Designing a nanobody against a Magnetococcus plasmid stabilization protein

A phenylalanine in a target loop, with a tyrosine and a proline just before it, formed the centre of this binding site. The target was a plasmid stabilization system protein from Magnetococcus, and the binder was a nanobody. All structures and effects on binding described here were inferred by computation, and none was measured.

Target sequence: MKPAVFTPQGRRDLQGAAKDLGNENPMAARALREAIKKATRLLGEYPFAGQERTDITSRDVRFLVVHGFEYVIVYDPYPSPAEIQRVLHTKRDLNAILDEDH

Starting nanobody: QVQLQESGGGLVQPGGSLRLSCAASGSSFSKSTMGWYRQAPGKQREQVATISSRGRTIYADSVKGRFTISRDNAKNTVYLQMNSLKPEDTAVYYCNAVLSRGGEYDILSWGQGTQVTVSS

Numbering runs sequentially along each chain, without an antibody scheme. The phenylalanine was target Phe48, against which the binder's CDR1 and CDR2 loops packed, while CDR3 and the framework covered target Tyr46. Each variant was made from the best design so far and compared with it, and every change was to the binder.

The first variant carried Thr33→Val in CDR1, where the threonine packed on target Phe48. The change was predicted to be harmless, though no improvement, and the starting design stayed. Valine kept the contact. It has nearly the shape of threonine, so the hydroxyl probably contributed little.

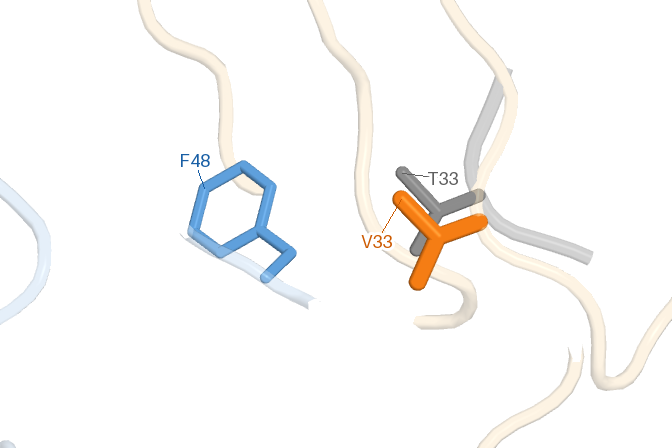
Thr33→Val beside target Phe48, with the old side chain gray, the new one orange and the target blue. Throughout, dashed lines are the polar contacts of just the one model drawn; the description keeps to bonds found in a majority of the models.

Thr33→Arg put a long, charged side chain in place of the same contact with target Phe48. This was predicted to be very harmful, and no reliable pose emerged. A space that suited threonine and valine probably could not accommodate arginine.

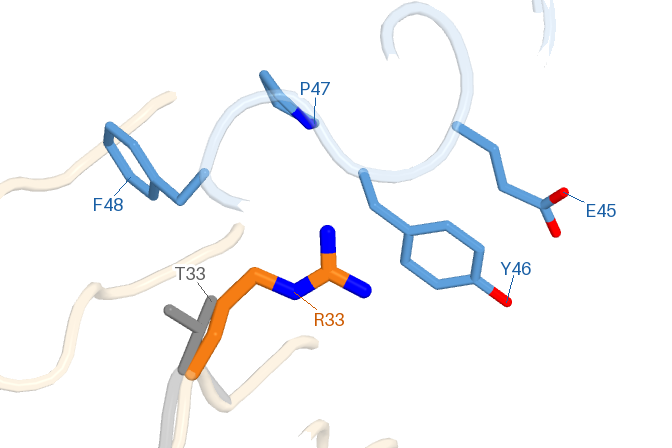
Thr33→Arg laid onto the earlier pose, with target Glu45, Tyr46, Pro47 and Phe48.

Next, Arg54→Trp in CDR2 was paired with Ser100→Leu in CDR3. The arginine had formed a salt bridge with target Glu52, and the serine a hydrogen bond to the backbone of target Ala49. The pair was predicted to be severely harmful, leaving the binder's placement uncertain. Neither new side chain could reproduce the old polar interaction, and either loss may have mattered.

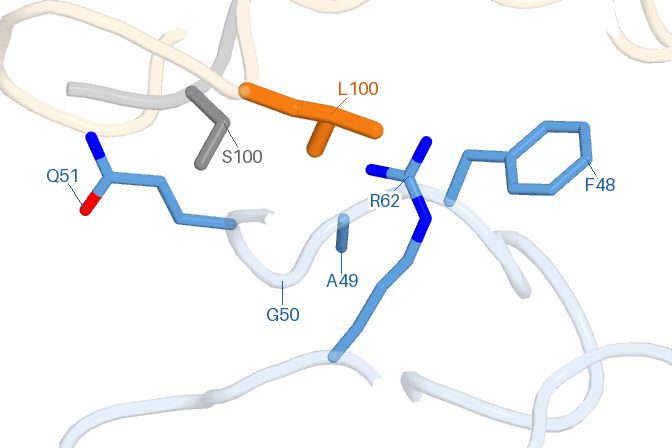
Ser100→Leu laid onto the earlier pose, near target Phe48, Ala49 and Gln51.

Ser52→Tyr and Arg56→Glu both lay in CDR2. The serine rested on target Phe48, while the arginine made a salt bridge with target Asp60 and both packed on and hydrogen-bonded to target Tyr78. Together the changes were predicted to be very harmful, with no dependable pose. Glutamate may have repelled Asp60, or tyrosine may have crowded Phe48.

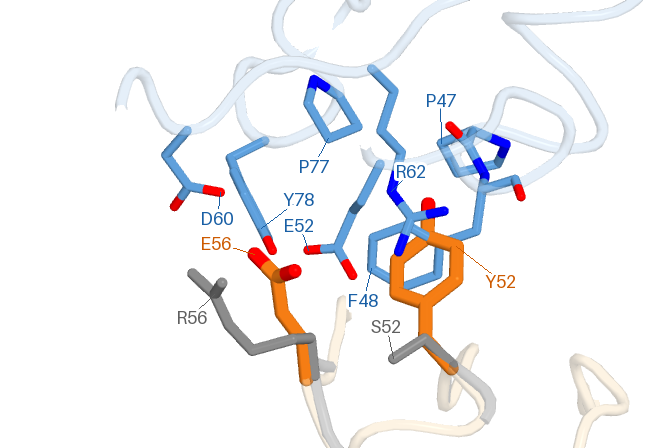
Ser52→Tyr and Arg56→Glu laid onto the earlier pose, near target Phe48, Asp60 and Tyr78.

Thr33→Phe and CDR2's Thr50→Arg replaced threonines that both touched target Phe48. The combination was predicted to be highly harmful, and the complex could not be modelled with confidence. Both replacements were much larger, suggesting limited room around the ring.

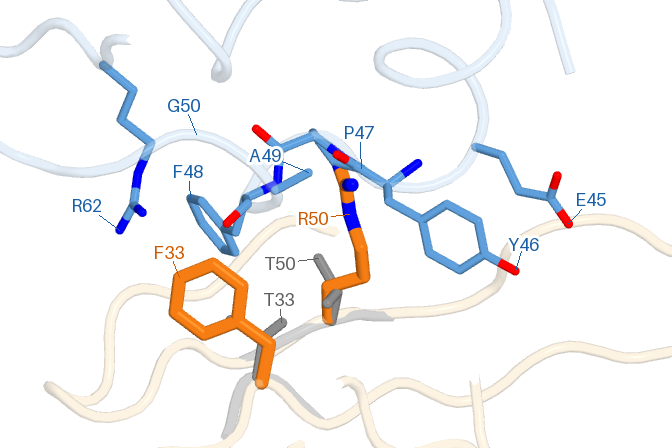
Thr33→Phe and Thr50→Arg laid onto the earlier pose, around target Tyr46, Pro47 and Phe48.

Another variant combined Gly55→Ser, at a CDR2 position without steady target contact, and Ser100→Thr, at the hydrogen bond to target Ala49. It was predicted to be helpful and became the best design so far, carrying both changes forward. Ser55 still had no lasting contact. Thr100 kept the hydrogen bond and also packed on target Ala49, Gly50 and Gln51. Adding a methyl while keeping the hydroxyl plausibly helped, although Ser55 could have acted through loop shape.

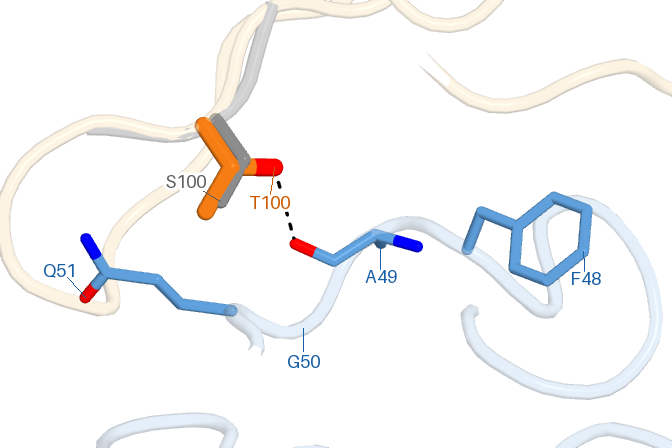
Ser100→Thr beside target Phe48, Ala49, Gly50 and Gln51.

Asn96→Leu altered a residue at the base of CDR3 that only grazed target Tyr46. On its own it was predicted to be severely harmful, and no convincing pose remained. So faint a contact does not explain the result; the asparagine may have supported the binder's own structure.

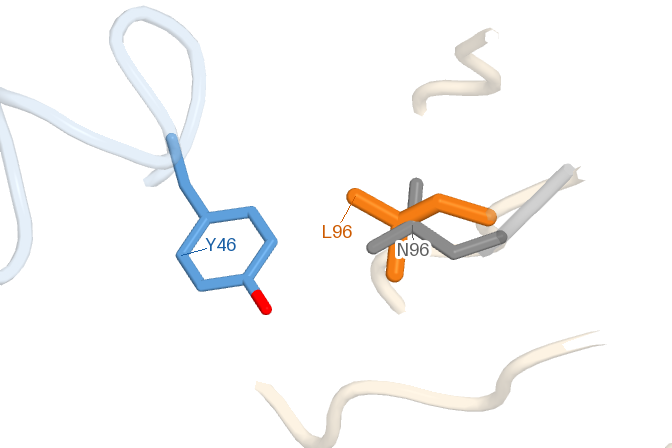
Asn96→Leu laid onto the earlier pose, near target Tyr46.

Thr33→Val then returned alongside Tyr105→Phe in CDR3. The threonine touched target Phe48, and the tyrosine packed on target Leu42 and Ala49. This pair was predicted to be helpful, and both changes entered the best design so far. Val33 stayed on Phe48, while Phe105 kept the old contacts and added target Tyr46. Nearby, binder Thr100 traded some packing for a backbone hydrogen bond to target Gln51, and binder Gly103 lost its backbone bond with target Val65. Since Val33 had earlier been neutral, the likelier cause was a ring without a hydroxyl fitting this nonpolar patch better, though Phe105 was never tried alone.

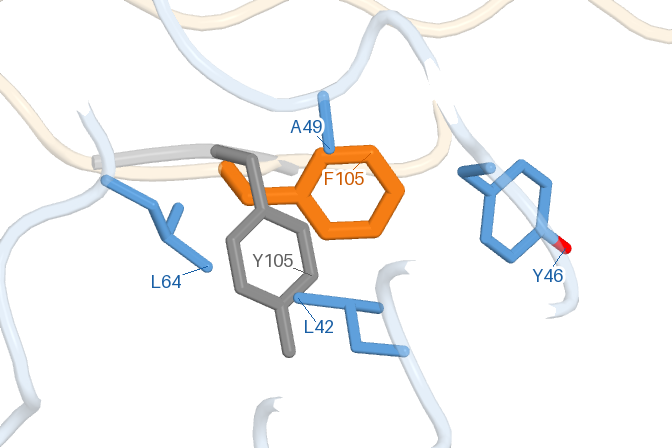
Tyr105→Phe among target Leu42, Tyr46, Ala49 and Leu64.

Ile58→Tyr in CDR2 came with Val98→Met in CDR3. The isoleucine packed on target Pro47, Phe48, Pro77 and Tyr78, and the valine on target Tyr46. The variant was predicted to be very harmful, its pose being unreliable. Tyrosine may have been too bulky for the isoleucine's niche, but methionine could not be excluded as the cause.

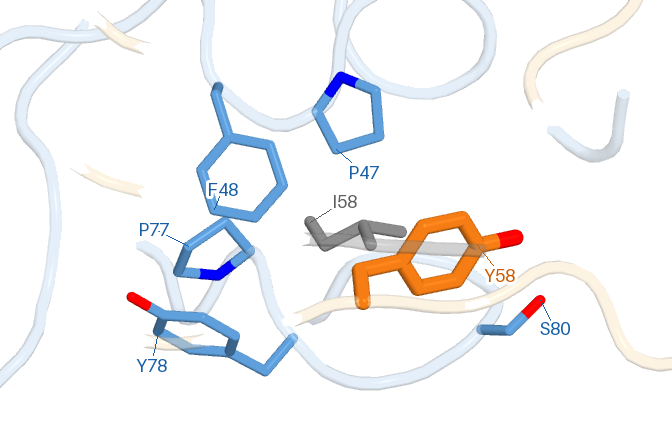
Ile58→Tyr near target Pro47, Phe48, Pro77 and Tyr78.

Ile58→Ser altered that same niche, while Phe105→Arg replaced the ring lying on target Leu42, Tyr46 and Ala49. These changes were predicted to be severely harmful and gave no trustworthy pose. Each put a polar group against a nonpolar patch, probably sacrificing hydrophobic packing.

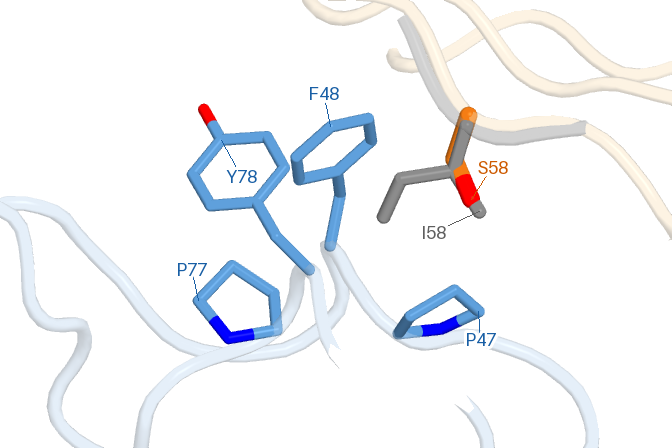
Ile58→Ser laid onto the earlier pose, with target Pro47, Phe48, Pro77 and Tyr78.

Thr57→Pro changed a CDR2 residue that just brushed target Phe48 and Tyr78. It was predicted to be very harmful. Proline still grazed Tyr78, but contacts shifted around it: binder Ser55 reached target Phe48 and Glu52, while binder Arg56 left Phe48. In CDR3, Gly103 regained its bond with target Val65 and Thr100 lost its bond to target Gln51. Proline restricts the backbone and lacks an amide hydrogen, so it may have distorted CDR2.

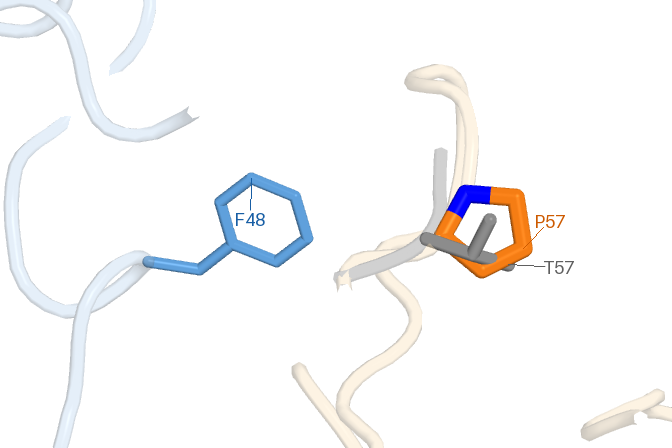
Thr57→Pro near target Phe48.

Gly102→Thr and Gly103→Ser added side chains at the tip of CDR3. Gly102 lightly touched target Gln51, and the backbone of Gly103 hydrogen-bonded to it. The pair was predicted to be harmful, though less drastically. Both new residues made only faint contacts, and the bond from position 103 disappeared. Binder Thr100 lost its hydrogen bond to target Ala49 and binder Arg56 lost packing, despite some new packing by binder Thr100 and Trp110. The turn may have needed glycine's backbone freedom.

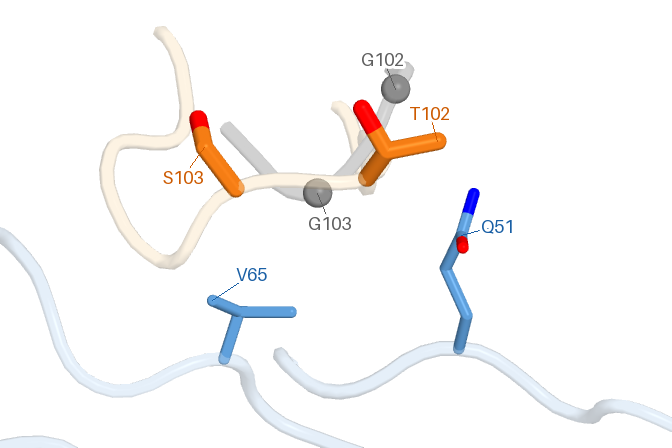
Gly102→Thr and Gly103→Ser near target Gln51 and Val65.

Arg56→Phe was combined with Gly103→Ile. In the best design so far, the arginine engaged target Asp60, Tyr78 and Phe48, and the glycine bonded to target Gln51. The result was predicted to be highly harmful, without a credible pose. Phenylalanine could not form the salt bridge, and branched isoleucine may have strained the turn.

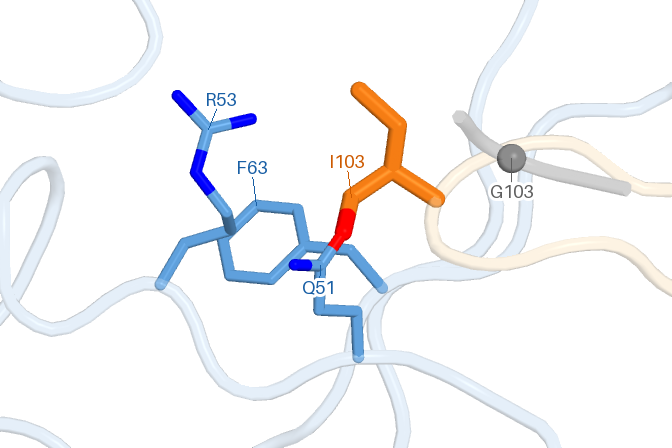
Gly103→Ile near target Gln51, Arg53 and Phe63.

Val98→Tyr enlarged a CDR3 side chain that packed on target Tyr46. This single change was predicted to be helpful and was kept in the best design so far. Tyr98 packed on both target Tyr46 and Phe48 and hydrogen-bonded to the Phe48 backbone. Binder Trp110 gained packing on Tyr46, while binder Gln47 left target Pro47 and binder Arg56 left Phe48. Tyrosine probably succeeded by spanning the target's central rings while supplying a hydroxyl for the backbone.

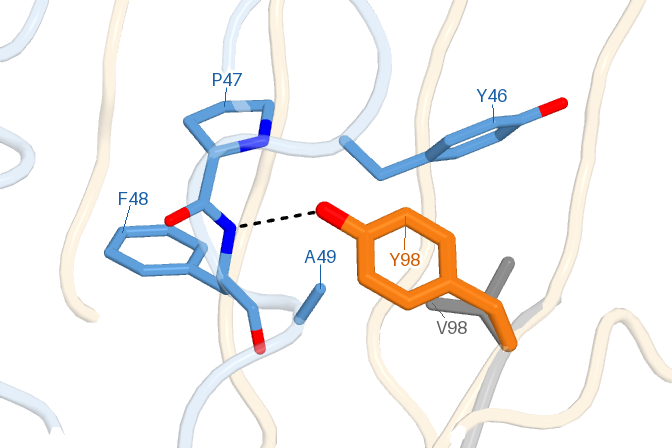
Val98→Tyr beside target Tyr46, Pro47, Phe48 and Ala49.

Thr57→Val accompanied Ile107→Val in CDR3. The threonine skimmed target Phe48 and Tyr78, and the isoleucine packed on target Tyr46. The changes were predicted to be harmless but brought no gain, so neither was kept. Both valines preserved the old contacts, although binder Tyr37 lost its packing on Tyr46. The tolerance of valine at 57 supported the idea that proline's problem lay in the backbone.

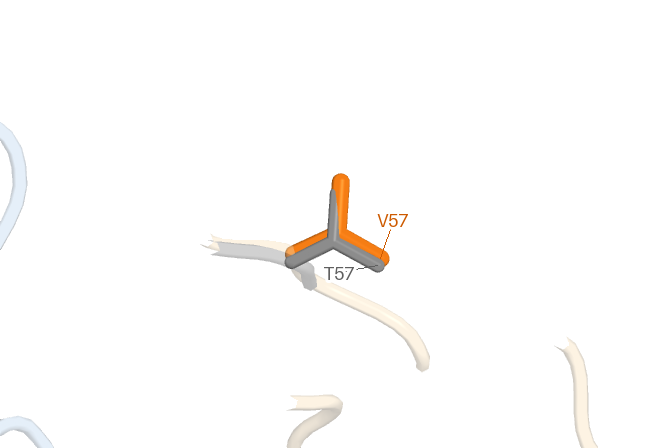
Thr57→Val, with no target residue close enough to be drawn.

Ile58→Met and Gly102→Arg replaced the isoleucine among target Pro47, Phe48, Pro77 and Tyr78 and the glycine grazing target Gln51. This variant was predicted to be harmful. Methionine touched the same residues, and arginine found no stable partner. The contacts leave the loss unexplained, though flexible methionine may have fitted less snugly.

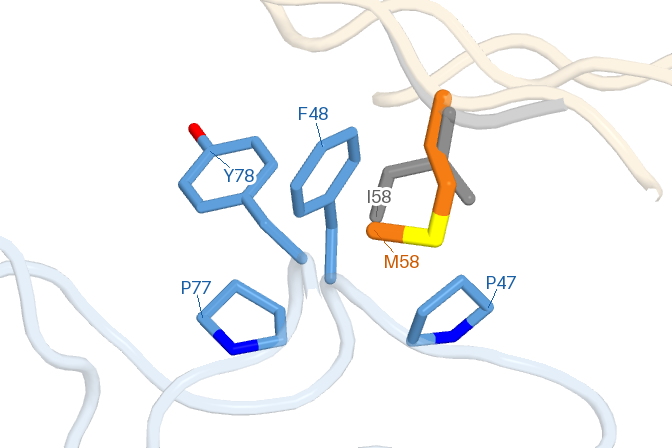
Ile58→Met among target Pro47, Phe48, Pro77 and Tyr78.

Gly102→Ala modified that same light contact with target Gln51, and Phe105→Leu replaced the ring on target Leu42, Tyr46 and Ala49. The pair was predicted to be harmless, with no advantage, and was not adopted. Leucine retained the ring's contacts, and alanine grazed target Gln51 and Val65. Binder Glu104 gained a hydrogen bond to target His67 and Gly103 one with Val65, while Thr100 lost its bond to Gln51. Position 105 apparently needed nonpolar bulk more than aromaticity.

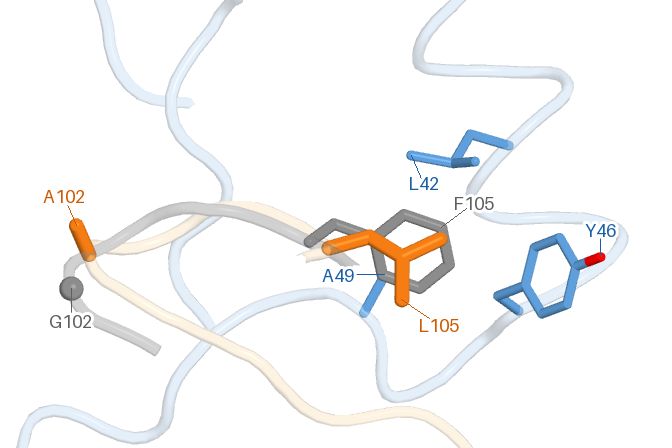
Phe105→Leu and Gly102→Ala, with target Leu42, Tyr46 and Ala49.

The best design overall carried Thr33→Val, Gly55→Ser, Val98→Tyr, Ser100→Thr and Tyr105→Phe. It was predicted to bind far better than the starting nanobody, with a confidently modelled interface.

Final nanobody: QVQLQESGGGLVQPGGSLRLSCAASGSSFSKSVMGWYRQAPGKQREQVATISSRSRTIYADSVKGRFTISRDNAKNTVYLQMNSLKPEDTAVYYCNAYLTRGGEFDILSWGQGTQVTVSS

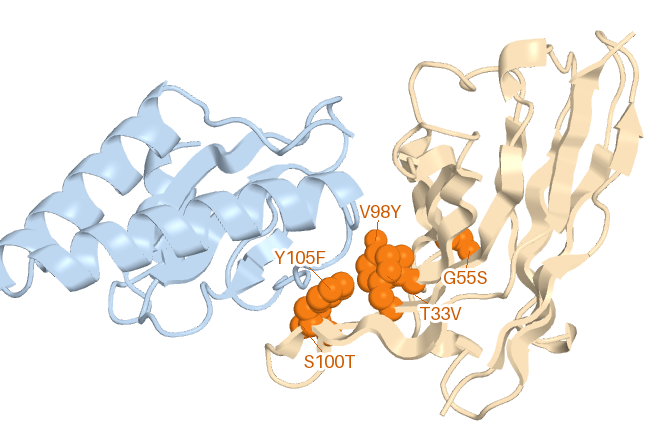
The final complex, with the target pale blue, the binder pale orange and the side chains that differ from the start as orange spheres.

For this target, the predictions favor close coverage of its Tyr46 and Phe48. On the binder, that means compact residues at 33, 50 and 52, tyrosine at 98 to span both rings, isoleucine at 58, and nonpolar side chains at 105 and 107, supported by framework Tyr37 and Trp110. Around this core they favor threonine at 100 for the backbone of target Ala49, and retaining binder Arg45, Arg54 and Arg56 opposite target Glu45, Glu52 and Asp60, respectively. They argue against arginine at 33, proline at 57 and leucine in place of Asn96. With less certainty, because the changes came in pairs, they also discourage bulk at 50 or 52, polar residues at 58 or 105, anything larger than alanine at 102, and replacing Gly103.